Reshaping a nanobody against a peptidase M15A domain protein

The target is a peptidase M15A C-terminal domain-containing protein from a marine sediment metagenome, possibly just one domain of it: MTYLEFCLAIRELQMSARFSVTSWWRSPERNKKVGGVGNSWHLCGRGLDVIPDTDEDRAEILRLAPILDLEVINEGDHLHLEPKK

The starting binder is this nanobody: QVQLVESGGGLVQPGGSLRLSCAASGSSFNALVQGWYRQAPGKQRELVAHITLLGRLIYADSVKGRFTISRDNAKNTVYLQMNSLKPEDTAVYYCNEVRFRRYGGYLVSDDDYESWGQGTQVTVSS

Modelled complex:
């Protein structure tokens, strides 16, 4: 999945689910500061941390993201979206 | 109500080609993903190819470079061009459409989020 394809997948998800972005592209310095791994998807702009507006929005993200070729990882206080392996 | 009807399946020799068609009847203004799955006997149904609302193409690794999905919106039809067919491509191929539930913050589809066709048999045998 290219950077453009990732952005389109997120846009497609946004058409059906409401969420706020809390983290996207990170500099290497920022990534180290927040404890990110050295090969983080955030370093190339293909990692996105989001907070759903409602439980229904959360459910829609979980339903649609795999279909849109995205992986969803529950990180407790937010969801992390990245390209499907 | 969206109904999906597949056609174009059949018997073909290894290395041959087939083109599957999936005609949609009914209104589907909230279609998000359209595509193809397949199921071989005794196996789980697997993704073959998707085309998304914004035109992204998603393929299973096993078909990349051999299969091409396309869409004709004027005809409400999705196509799967299958080239260089192998015996392992033998399966029932199902057309699928996934619809988004909300648009612009309000519910646009209550109970009809996904449709499946009845399937078309593809058999690759020497």
């Amino acid at each position: 999945m290219t950077y453009l394809e990732f952005c389109l997948a997120i846009r497609e998800l946004q058409m059906s689910a409401r969420f706020s972005v809390t983290s996207w592209w990170r500099s290497p310095e920022r990534n180290k500061k927040v404890g990110g791994v050295g090969n983080s998807w955030h370093l190339c702009g293909r990692g996105l941390d989001v907070i759903p507006d409602t439980d229904e929005d959360r459910a829609e993200i979980l339903r649609l993201a795999p279909i849109l070729d995205l992986e969803v990882i529950n990180e407790g206080d937010h969801l992390h979206l990245e390209p499907k392996k | 109500q969206v109904q999906l009807v597949e056609s174009g399946g059949g018997l073909v020799q290894p290395g041959g080609s087939l083109r599957l068609s999936c005609a949609a009847s009914g209104s589907s203004f909230n279609a998000l993903v359209q595509g193809w799955y397949r199921q071989a006997p005794g196996k789980q149904r697997e993704l073959v190819a998707h085309i998304t609302l914004l035109g992204r193409l998603i393929y299973a690794d096993s078909v990349k470079g051999r299969f091409t999905i396309s869409r004709d919106n004027a005809k409400n039809t999705v196509y799967l061009q299958m080239n260089s067919l192998k015996p392992e491509d033998t399966a029932v191929y199902y057309c699928n459409e996934v619809r988004f539930r909300r648009y612009g913050g309000y519910l646009v589809s209550d109970d009809d989020y996904e449709s499946w066709g009845q399937g078309t048999q593809v058999t690759v045998s020497s």

Residues are numbered sequentially along each chain, without an antibody numbering scheme. All structures and binding effects here are computed predictions, and none is an experimental finding.

The site spans two helical stretches of the target. One presents Glu5, Leu8, Ala9, Arg11, Glu12, Met15 and Ser16, and the other presents Glu56, Glu60, Arg63, Leu64, Ile67 and Leu68, with Asp69 in the loop beyond. The binder's CDR1 and CDR2 loops cover the region around Glu12 and Leu68, while CDR3 reaches Ser16, Glu60 and Arg63. Each candidate adds substitutions to the parent, meaning the best design so far.

With R56Q and F100D, does the binder become less sticky toward the target? Yes, far less, by prediction. In the parent, CDR2's Arg56 forms a salt bridge with the target's Glu12, hydrogen-bonds to the Leu68 backbone and lies against Glu5, Leu8 and Ala9. CDR3's Phe100 rests on Ser16. The candidate has no reliable docking position. Removing a positive charge and adding a negative one plausibly suits this glutamate-rich surface poorly.

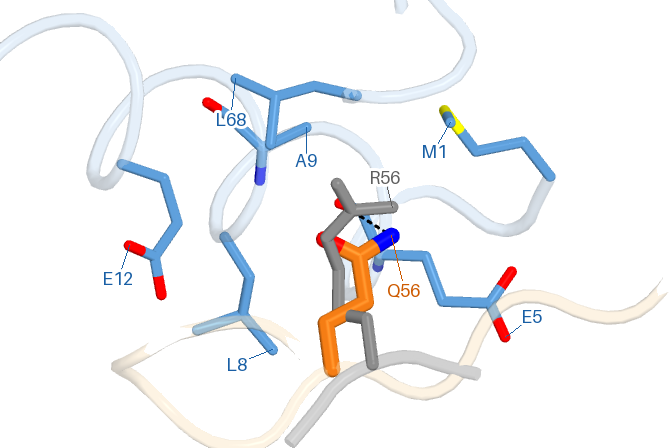
R56Q near target Glu5, Glu12 and Leu68, with the old side chain gray, the new one orange and target residues blue, as in all close-ups. Dashes in these pictures mark polar contacts in a single prediction; the discussion ignores those that don't recur across predictions.

Do F100P and R101K compromise recognition of the target? No, predicted recognition improves, and this candidate becomes the parent. Pro100 touches Ser16 as phenylalanine did. Lys101 keeps the backbone hydrogen bonds to Ser16 and Glu60 and adds packing and a salt bridge with Glu60, although it sits near the positive Arg63. The added contacts may help, as may proline stiffening the loop.

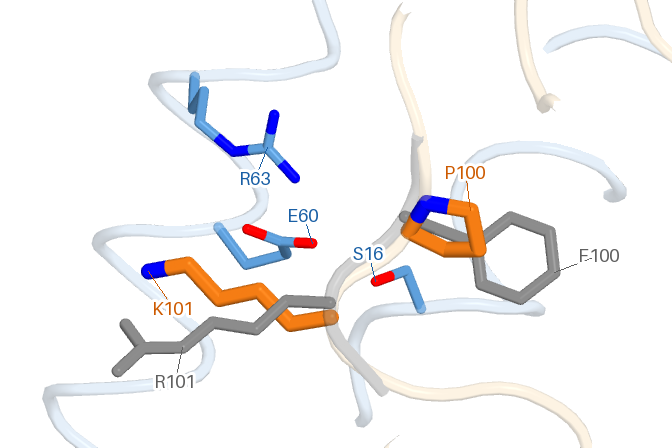
F100P and R101K beside target Ser16, Glu60 and Arg63.

Do R56Q and Y113H help, hurt or make no difference? They hurt predicted binding badly, leaving no dependable pose. CDR3's Tyr113 only grazes the target's Arg63 in the parent, so suspicion falls on position 56, where glutamine is shorter than arginine and cannot form the Glu12 salt bridge.

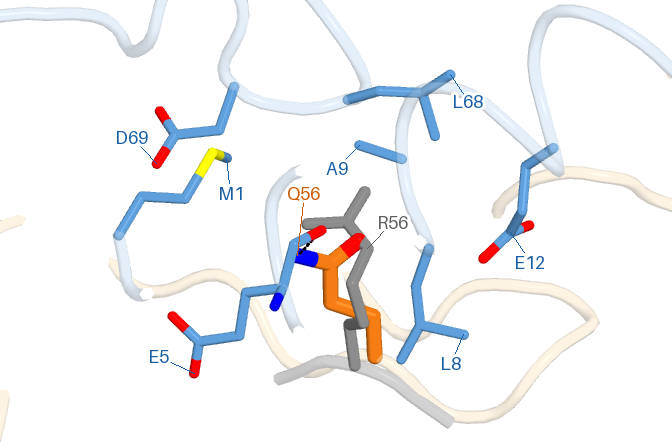
R56Q among target Glu5, Leu8, Glu12 and Leu68.

Would a candidate with L32F, L53Q and G55R bind more weakly or more strongly than the parent? More weakly, the model suggests. In CDR1, Phe32 extends leucine's contact with the target's Leu64 to Glu12, Ser16 and Leu68. Gln53 still meets Met15, and Arg55 finds no stable partner where glycine brushed Glu12. Meanwhile, the binder's Leu54 loses Leu8, and Arg56 loses Glu5 and its bond to Leu68. The extra bulk may be nudging CDR2 out of place.

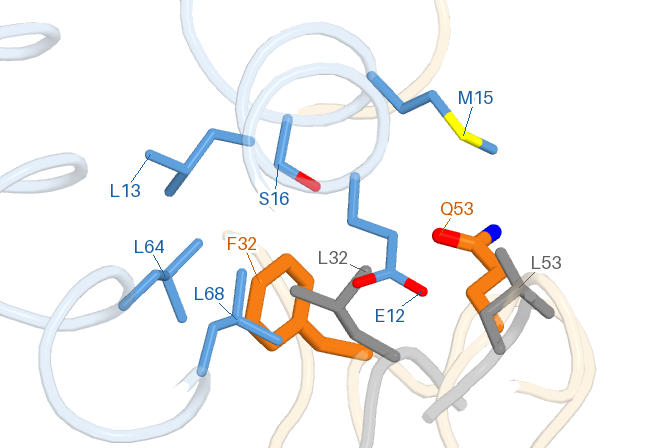
L32F and L53Q near target Glu12, Met15, Leu64 and Leu68.

Do F29T and Y113K make the binder less sticky? No, it is predicted to be about equally sticky, so the parent stays. Position 29 in CDR1 has no lasting target contact with either side chain. Lys113 lies against Arg63 more than tyrosine does, but brings like charges together, and the two effects may cancel.

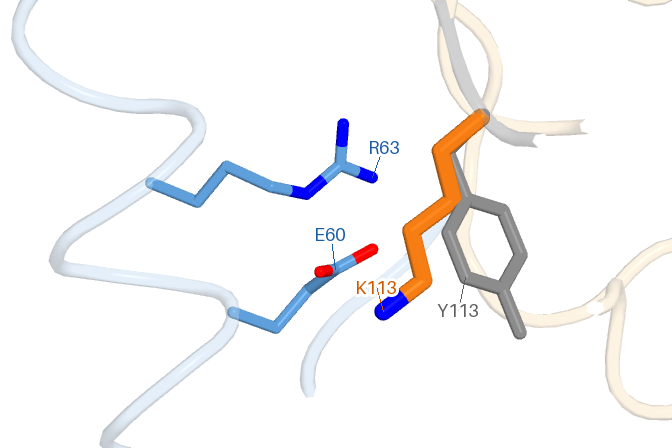
Y113K beside target Glu60 and Arg63.

Is recognition compromised by L32H, L54V and R56N? Yes, severely in the prediction, with no trustworthy placement. The parent's Leu54 lies across the target's Leu8, Arg11 and Glu12, and its backbone bonds to Glu12. Valine shortens that side chain, histidine puts polarity beside Leu64, and asparagine lacks the charge and reach of Arg56. Any of these could contribute.

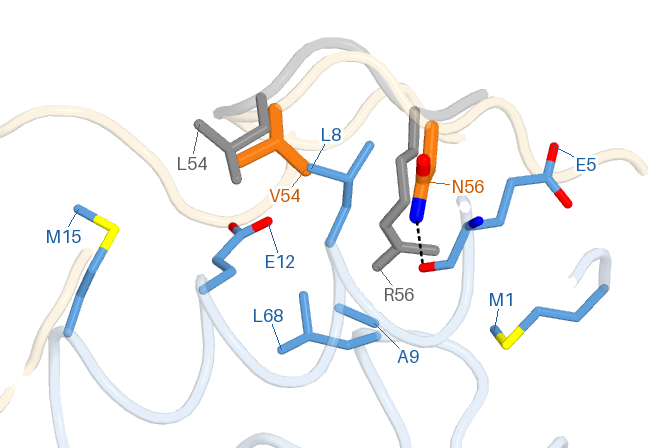
L54V and R56N near target Leu8, Glu12, Met15 and Leu68.

How do L53I and Y113K rate: helpful, harmful or neutral? Helpful, by prediction, and both pass into the new parent. Ile53 keeps leucine's contact with the target's Met15, and Lys113 again settles against Arg63. The binder's Arg56 gains packing against Glu12, while Leu54 loses its backbone bond there. Since Y113K made little difference alongside F29T, isoleucine is the likelier contributor, perhaps because its branched shape subtly reseats CDR2.

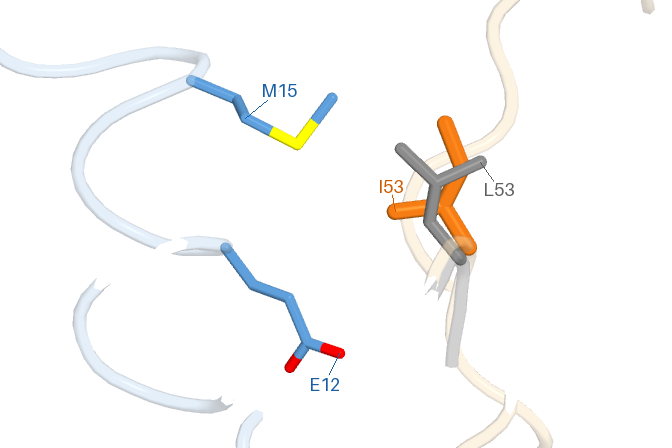
L53I beside target Glu12 and Met15.

Would R99H, R102Y and E114Y, all in CDR3, weaken or strengthen binding? Weaken it greatly, most likely, as the model finds no convincing complex. The parent's Arg99 and Arg102 bond through their backbones to the target's Arg63 and Ser16 respectively, with Arg102 also touching Ser16 and lying near Arg18. Glu114 has no regular partner. Backbone bonds could survive substitution, so the contacts leave the size of this loss unexplained.

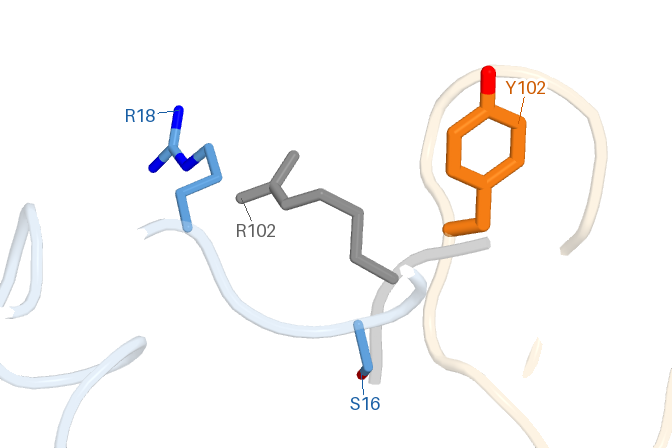
R102Y near target Ser16 and Arg18, overlaid on the parent's pose.

With N30R and L32I, is the binder less sticky? No, computed stickiness is about the same, and neither substitution is kept. Position 30 stays clear of the target. Ile32 retains leucine's contacts with Glu12 and Leu64 but gives up Met15, suggesting that this spot accepts another aliphatic side chain of the same size.

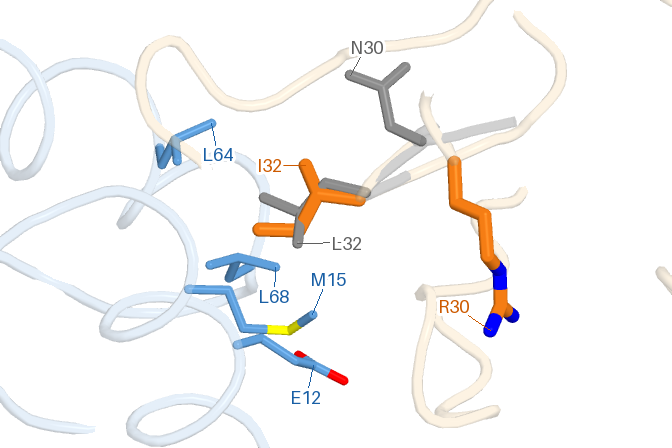
N30R and L32I with target Glu12, Met15, Leu64 and Leu68.

Do K101P and K113L compromise recognition? Yes, predicted recognition falls steeply, and the pose becomes uncertain. The parent's Lys101 makes backbone hydrogen bonds to the target's Ser16 and Glu60. Proline has no backbone NH and restricts the loop's shape, which could disrupt that arrangement. Leucine would remove the charge repulsion between Lys113 and Arg63, but its own effect cannot be separated out.

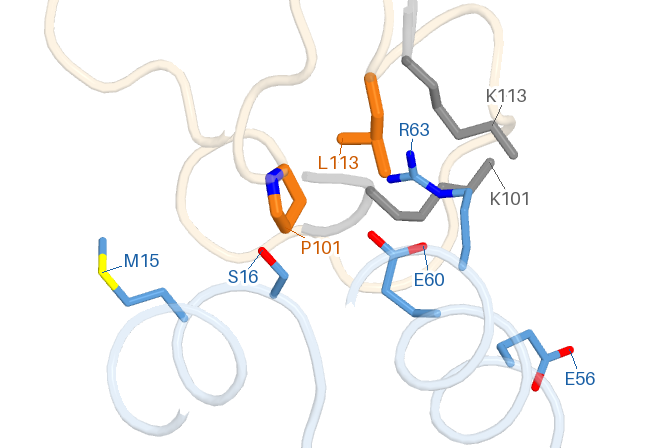
K101P and K113L near target Ser16, Glu56, Glu60 and Arg63.

Do F29T, Y103P and E114Y help, hurt or leave things unchanged? They help predicted binding, and all three join the parent. Positions 29 and 103 have no persistent target contact before or after. Tyr114, unlike the glutamate it replaces, both lies against the target's Arg63 and hydrogen-bonds to it, a pairing that suits an aromatic ring with a hydroxyl. That is the most visible explanation, though Pro103 may also shape CDR3, whose Arg102 no longer sits close to the target's Arg18.

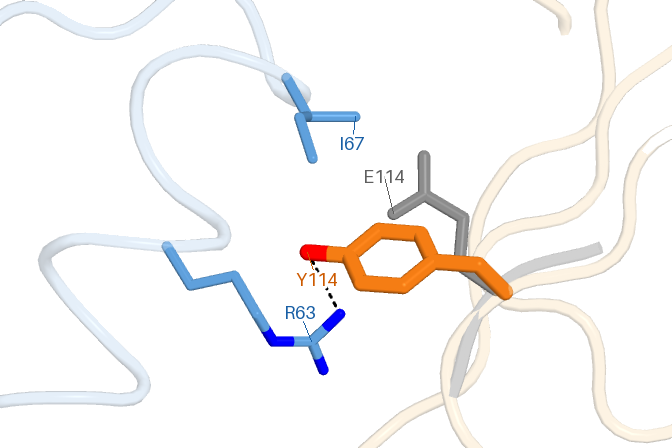
E114Y beside target Arg63 and Ile67.

Would the R56L, K101Y and K113R candidate bind more weakly or more strongly? Much more weakly, according to the model. Leu56 touches Glu5 and Ala9 but loses Leu8, the Glu12 salt bridge and the Leu68 bond. Tyr101 loses the backbone bond to Glu60 and lysine's salt bridge, which in this parent goes to Glu56. The binder's Val98 also leaves Ile67, and Arg99 and Tyr114 lose their bonds to Arg63. A new Arg113 salt bridge to Glu60 and a restored Leu54 backbone bond to Glu12 apparently cannot compensate.

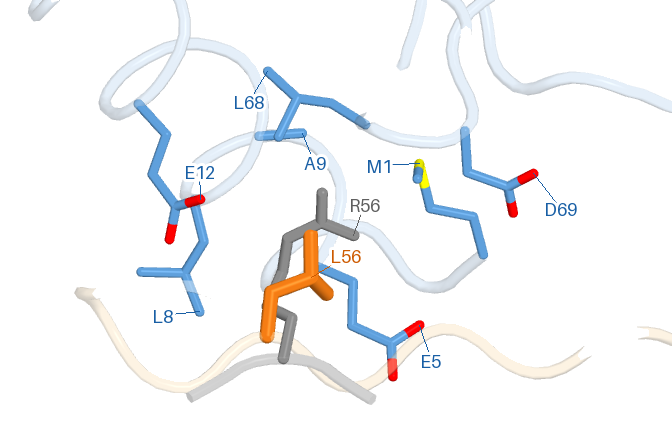
R56L among target Glu5, Ala9, Glu12 and Leu68.

Does the binder lose stickiness with R56N, I58G and Y114W? Yes, the predicted loss is large, and no placement is reliable. Besides replacing Arg56, this candidate strips away the Ile58 side chain that covers the target's Leu68 and Asp69, and trades the tyrosine at Arg63 for a bulkier ring. Together these probably loosen both CDR2 and CDR3.

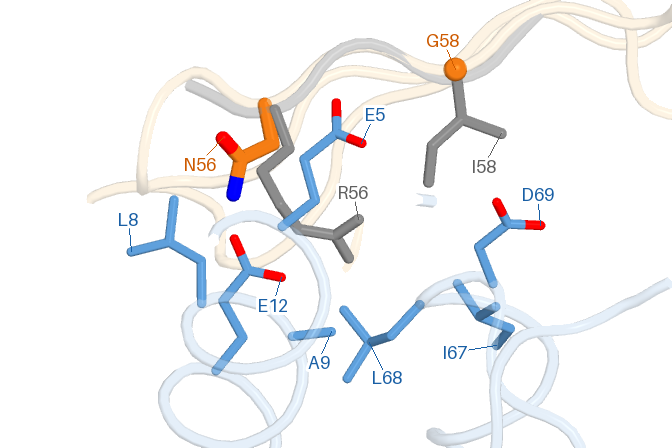
R56N and I58G near target Glu12, Leu68 and Asp69, overlaid on the parent's pose.

Do R56G and I58W compromise recognition? Yes, heavily: the model cannot settle on a complex. Glycine offers nothing to replace arginine's reach across the target's Glu5, Leu8 and Glu12. A larger side chain at 58 brings no rescue, and tryptophan might itself crowd Leu68 and Asp69.

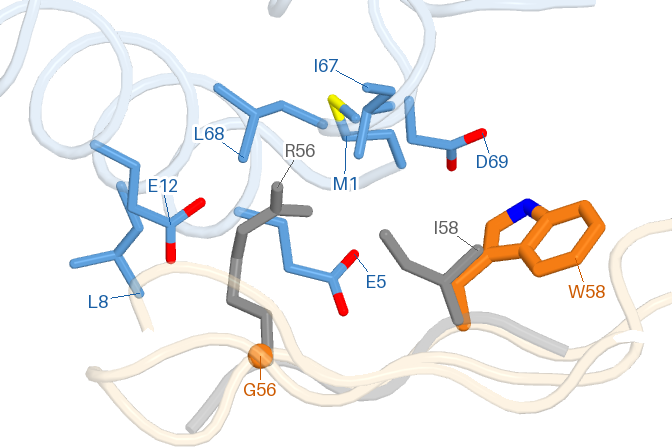
R56G and I58W near target Glu12, Leu68 and Asp69, overlaid on the parent's pose.

Are K101Y and P103H helpful, harmful or neutral? About neutral in the prediction, so the parent is retained. Tyr101 gives up the Glu56 salt bridge but keeps the backbone bonds to Ser16 and Glu60 and the packing against Glu56 and Glu60. His103, like proline, stays off the target, and the binder's Arg102 again approaches Arg18. This suggests that the backbone matters more than the charge at 101, and that the earlier K101Y candidate suffered mainly from its other substitutions.

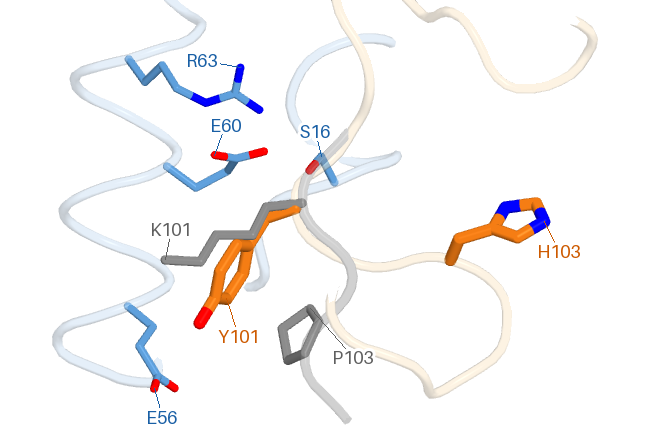
K101Y and P103H with target Ser16, Glu56, Glu60 and Arg63.

Would T52Y, R56P and Y114S make binding weaker or stronger? Far weaker, by prediction, with no credible pose. The parent's small Thr52 touches and hydrogen-bonds to the target's Glu12, where tyrosine may not fit. Proline removes the salt bridge to that same glutamate, and serine lacks the ring that rests on Arg63.

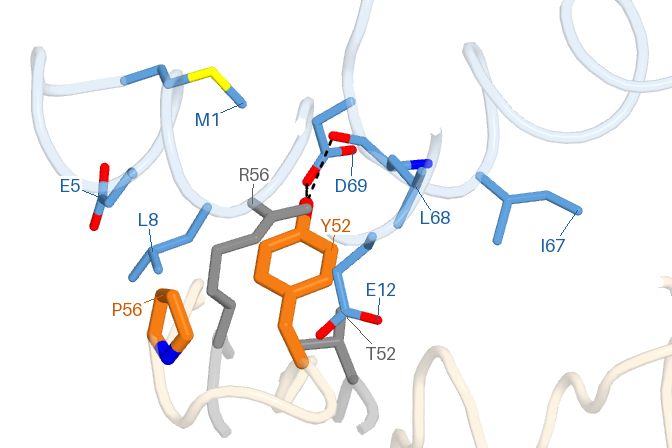
T52Y and R56P near target Glu5, Glu12 and Leu68.

With V33P, H50V and L54Q, does the binder become less sticky? Yes, it is expected to be much less sticky, and its position is unresolved. The parent's Val33 and His50 both touch the target's Ile67, and His50 also bonds to its backbone. Valine cannot make that side-chain bond, proline may distort CDR1, and glutamine puts a polar group where Leu54 covers Leu8 and Met15.

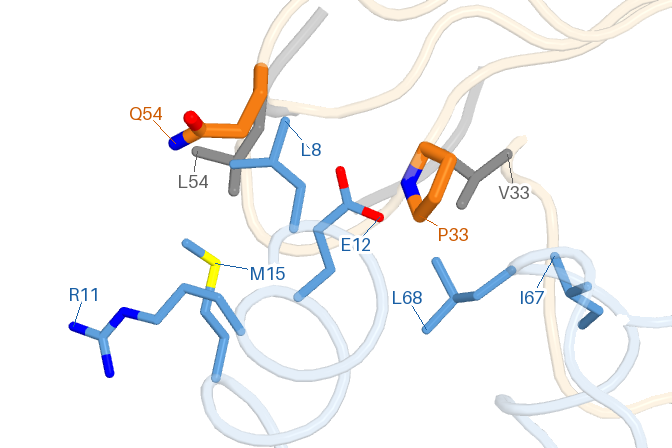
V33P and L54Q near target Leu8, Met15 and Ile67, overlaid on the parent's pose.

Do H50Y, R99S and Y114F compromise recognition? Yes, modelled recognition drops sharply, without a well-defined complex. Phenylalanine lacks the hydroxyl with which Tyr114 presumably bonds to the target's Arg63, and serine replaces Arg99, whose backbone holds the same residue. Tyrosine may also be too long for histidine's place at Ile67. The blame cannot be divided among them.

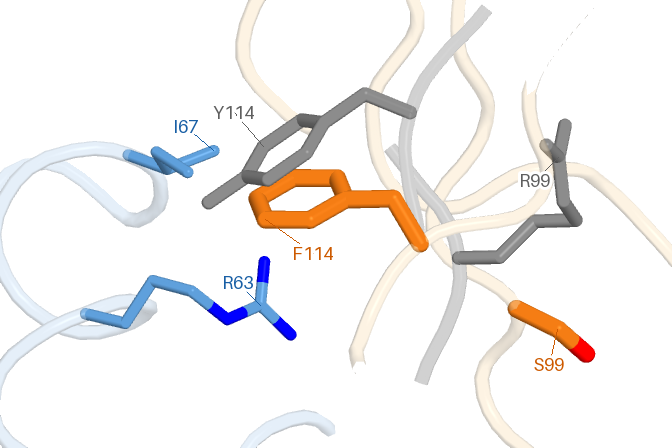
R99S and Y114F beside target Arg63 and Ile67.

Do L54I, R56N and P100W help, hurt or do neither? They hurt predicted binding greatly, leaving the docking uncertain. Isoleucine reshapes the side chain covering the target's Leu8 and Met15, and tryptophan adds bulk at Ser16. Position 100 has already accommodated phenylalanine, so losing the Arg56 salt bridge and Leu68 bond is again the leading suspect.

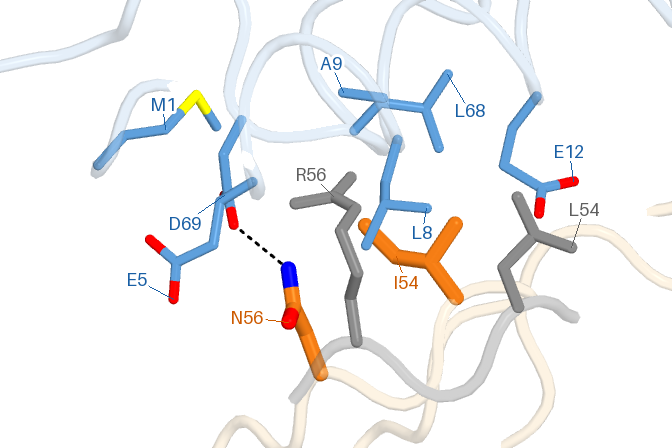
L54I and R56N near target Leu8, Glu12 and Leu68.

The best design overall carries F29T, L53I, F100P, R101K, Y103P, Y113K and E114Y. It is predicted to bind far better than the starting nanobody, with moderate confidence in the modelled interface. Its sequence is: QVQLVESGGGLVQPGGSLRLSCAASGSSTNALVQGWYRQAPGKQRELVAHITILGRLIYADSVKGRFTISRDNAKNTVYLQMNSLKPEDTAVYYCNEVRPKRPGGYLVSDDDKYSWGQGTQVTVSS

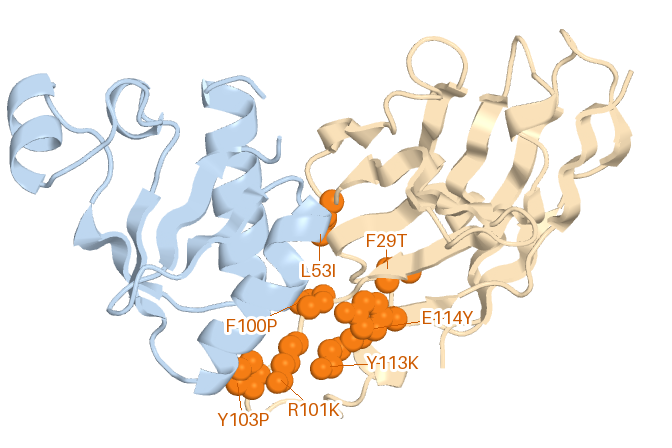
The final complex, with the target pale blue, the binder pale orange and side chains that differ from the start as orange spheres.

For this target, the predictions favor a binder with arginine at 56, long and charged enough to pair with Glu12 while bonding to the Leu68 backbone. Every candidate replacing it fares far worse, though always with other substitutions present. Around it, they favor small, polar Thr52 at Glu12, His50 at the Ile67 backbone, and aliphatic side chains on the hydrophobic patches: leucine or isoleucine at 32 against Leu64, Ile53 and Leu54 over Met15 and Leu8, Val33 and Val98 on Ile67, and Ile58 on Leu68.

In CDR3, they favor keeping the backbone bonds from positions 99 and 101, with Pro100 at Ser16, lysine or tyrosine at 101, and tyrosine at 114 against Arg63. Positions 29, 30 and 103 appear tolerant. The changes to avoid, judging from combined substitutions, are loss of Arg56, proline at 101, and added bulk or polarity at the hydrophobic contacts of CDR1 and CDR2.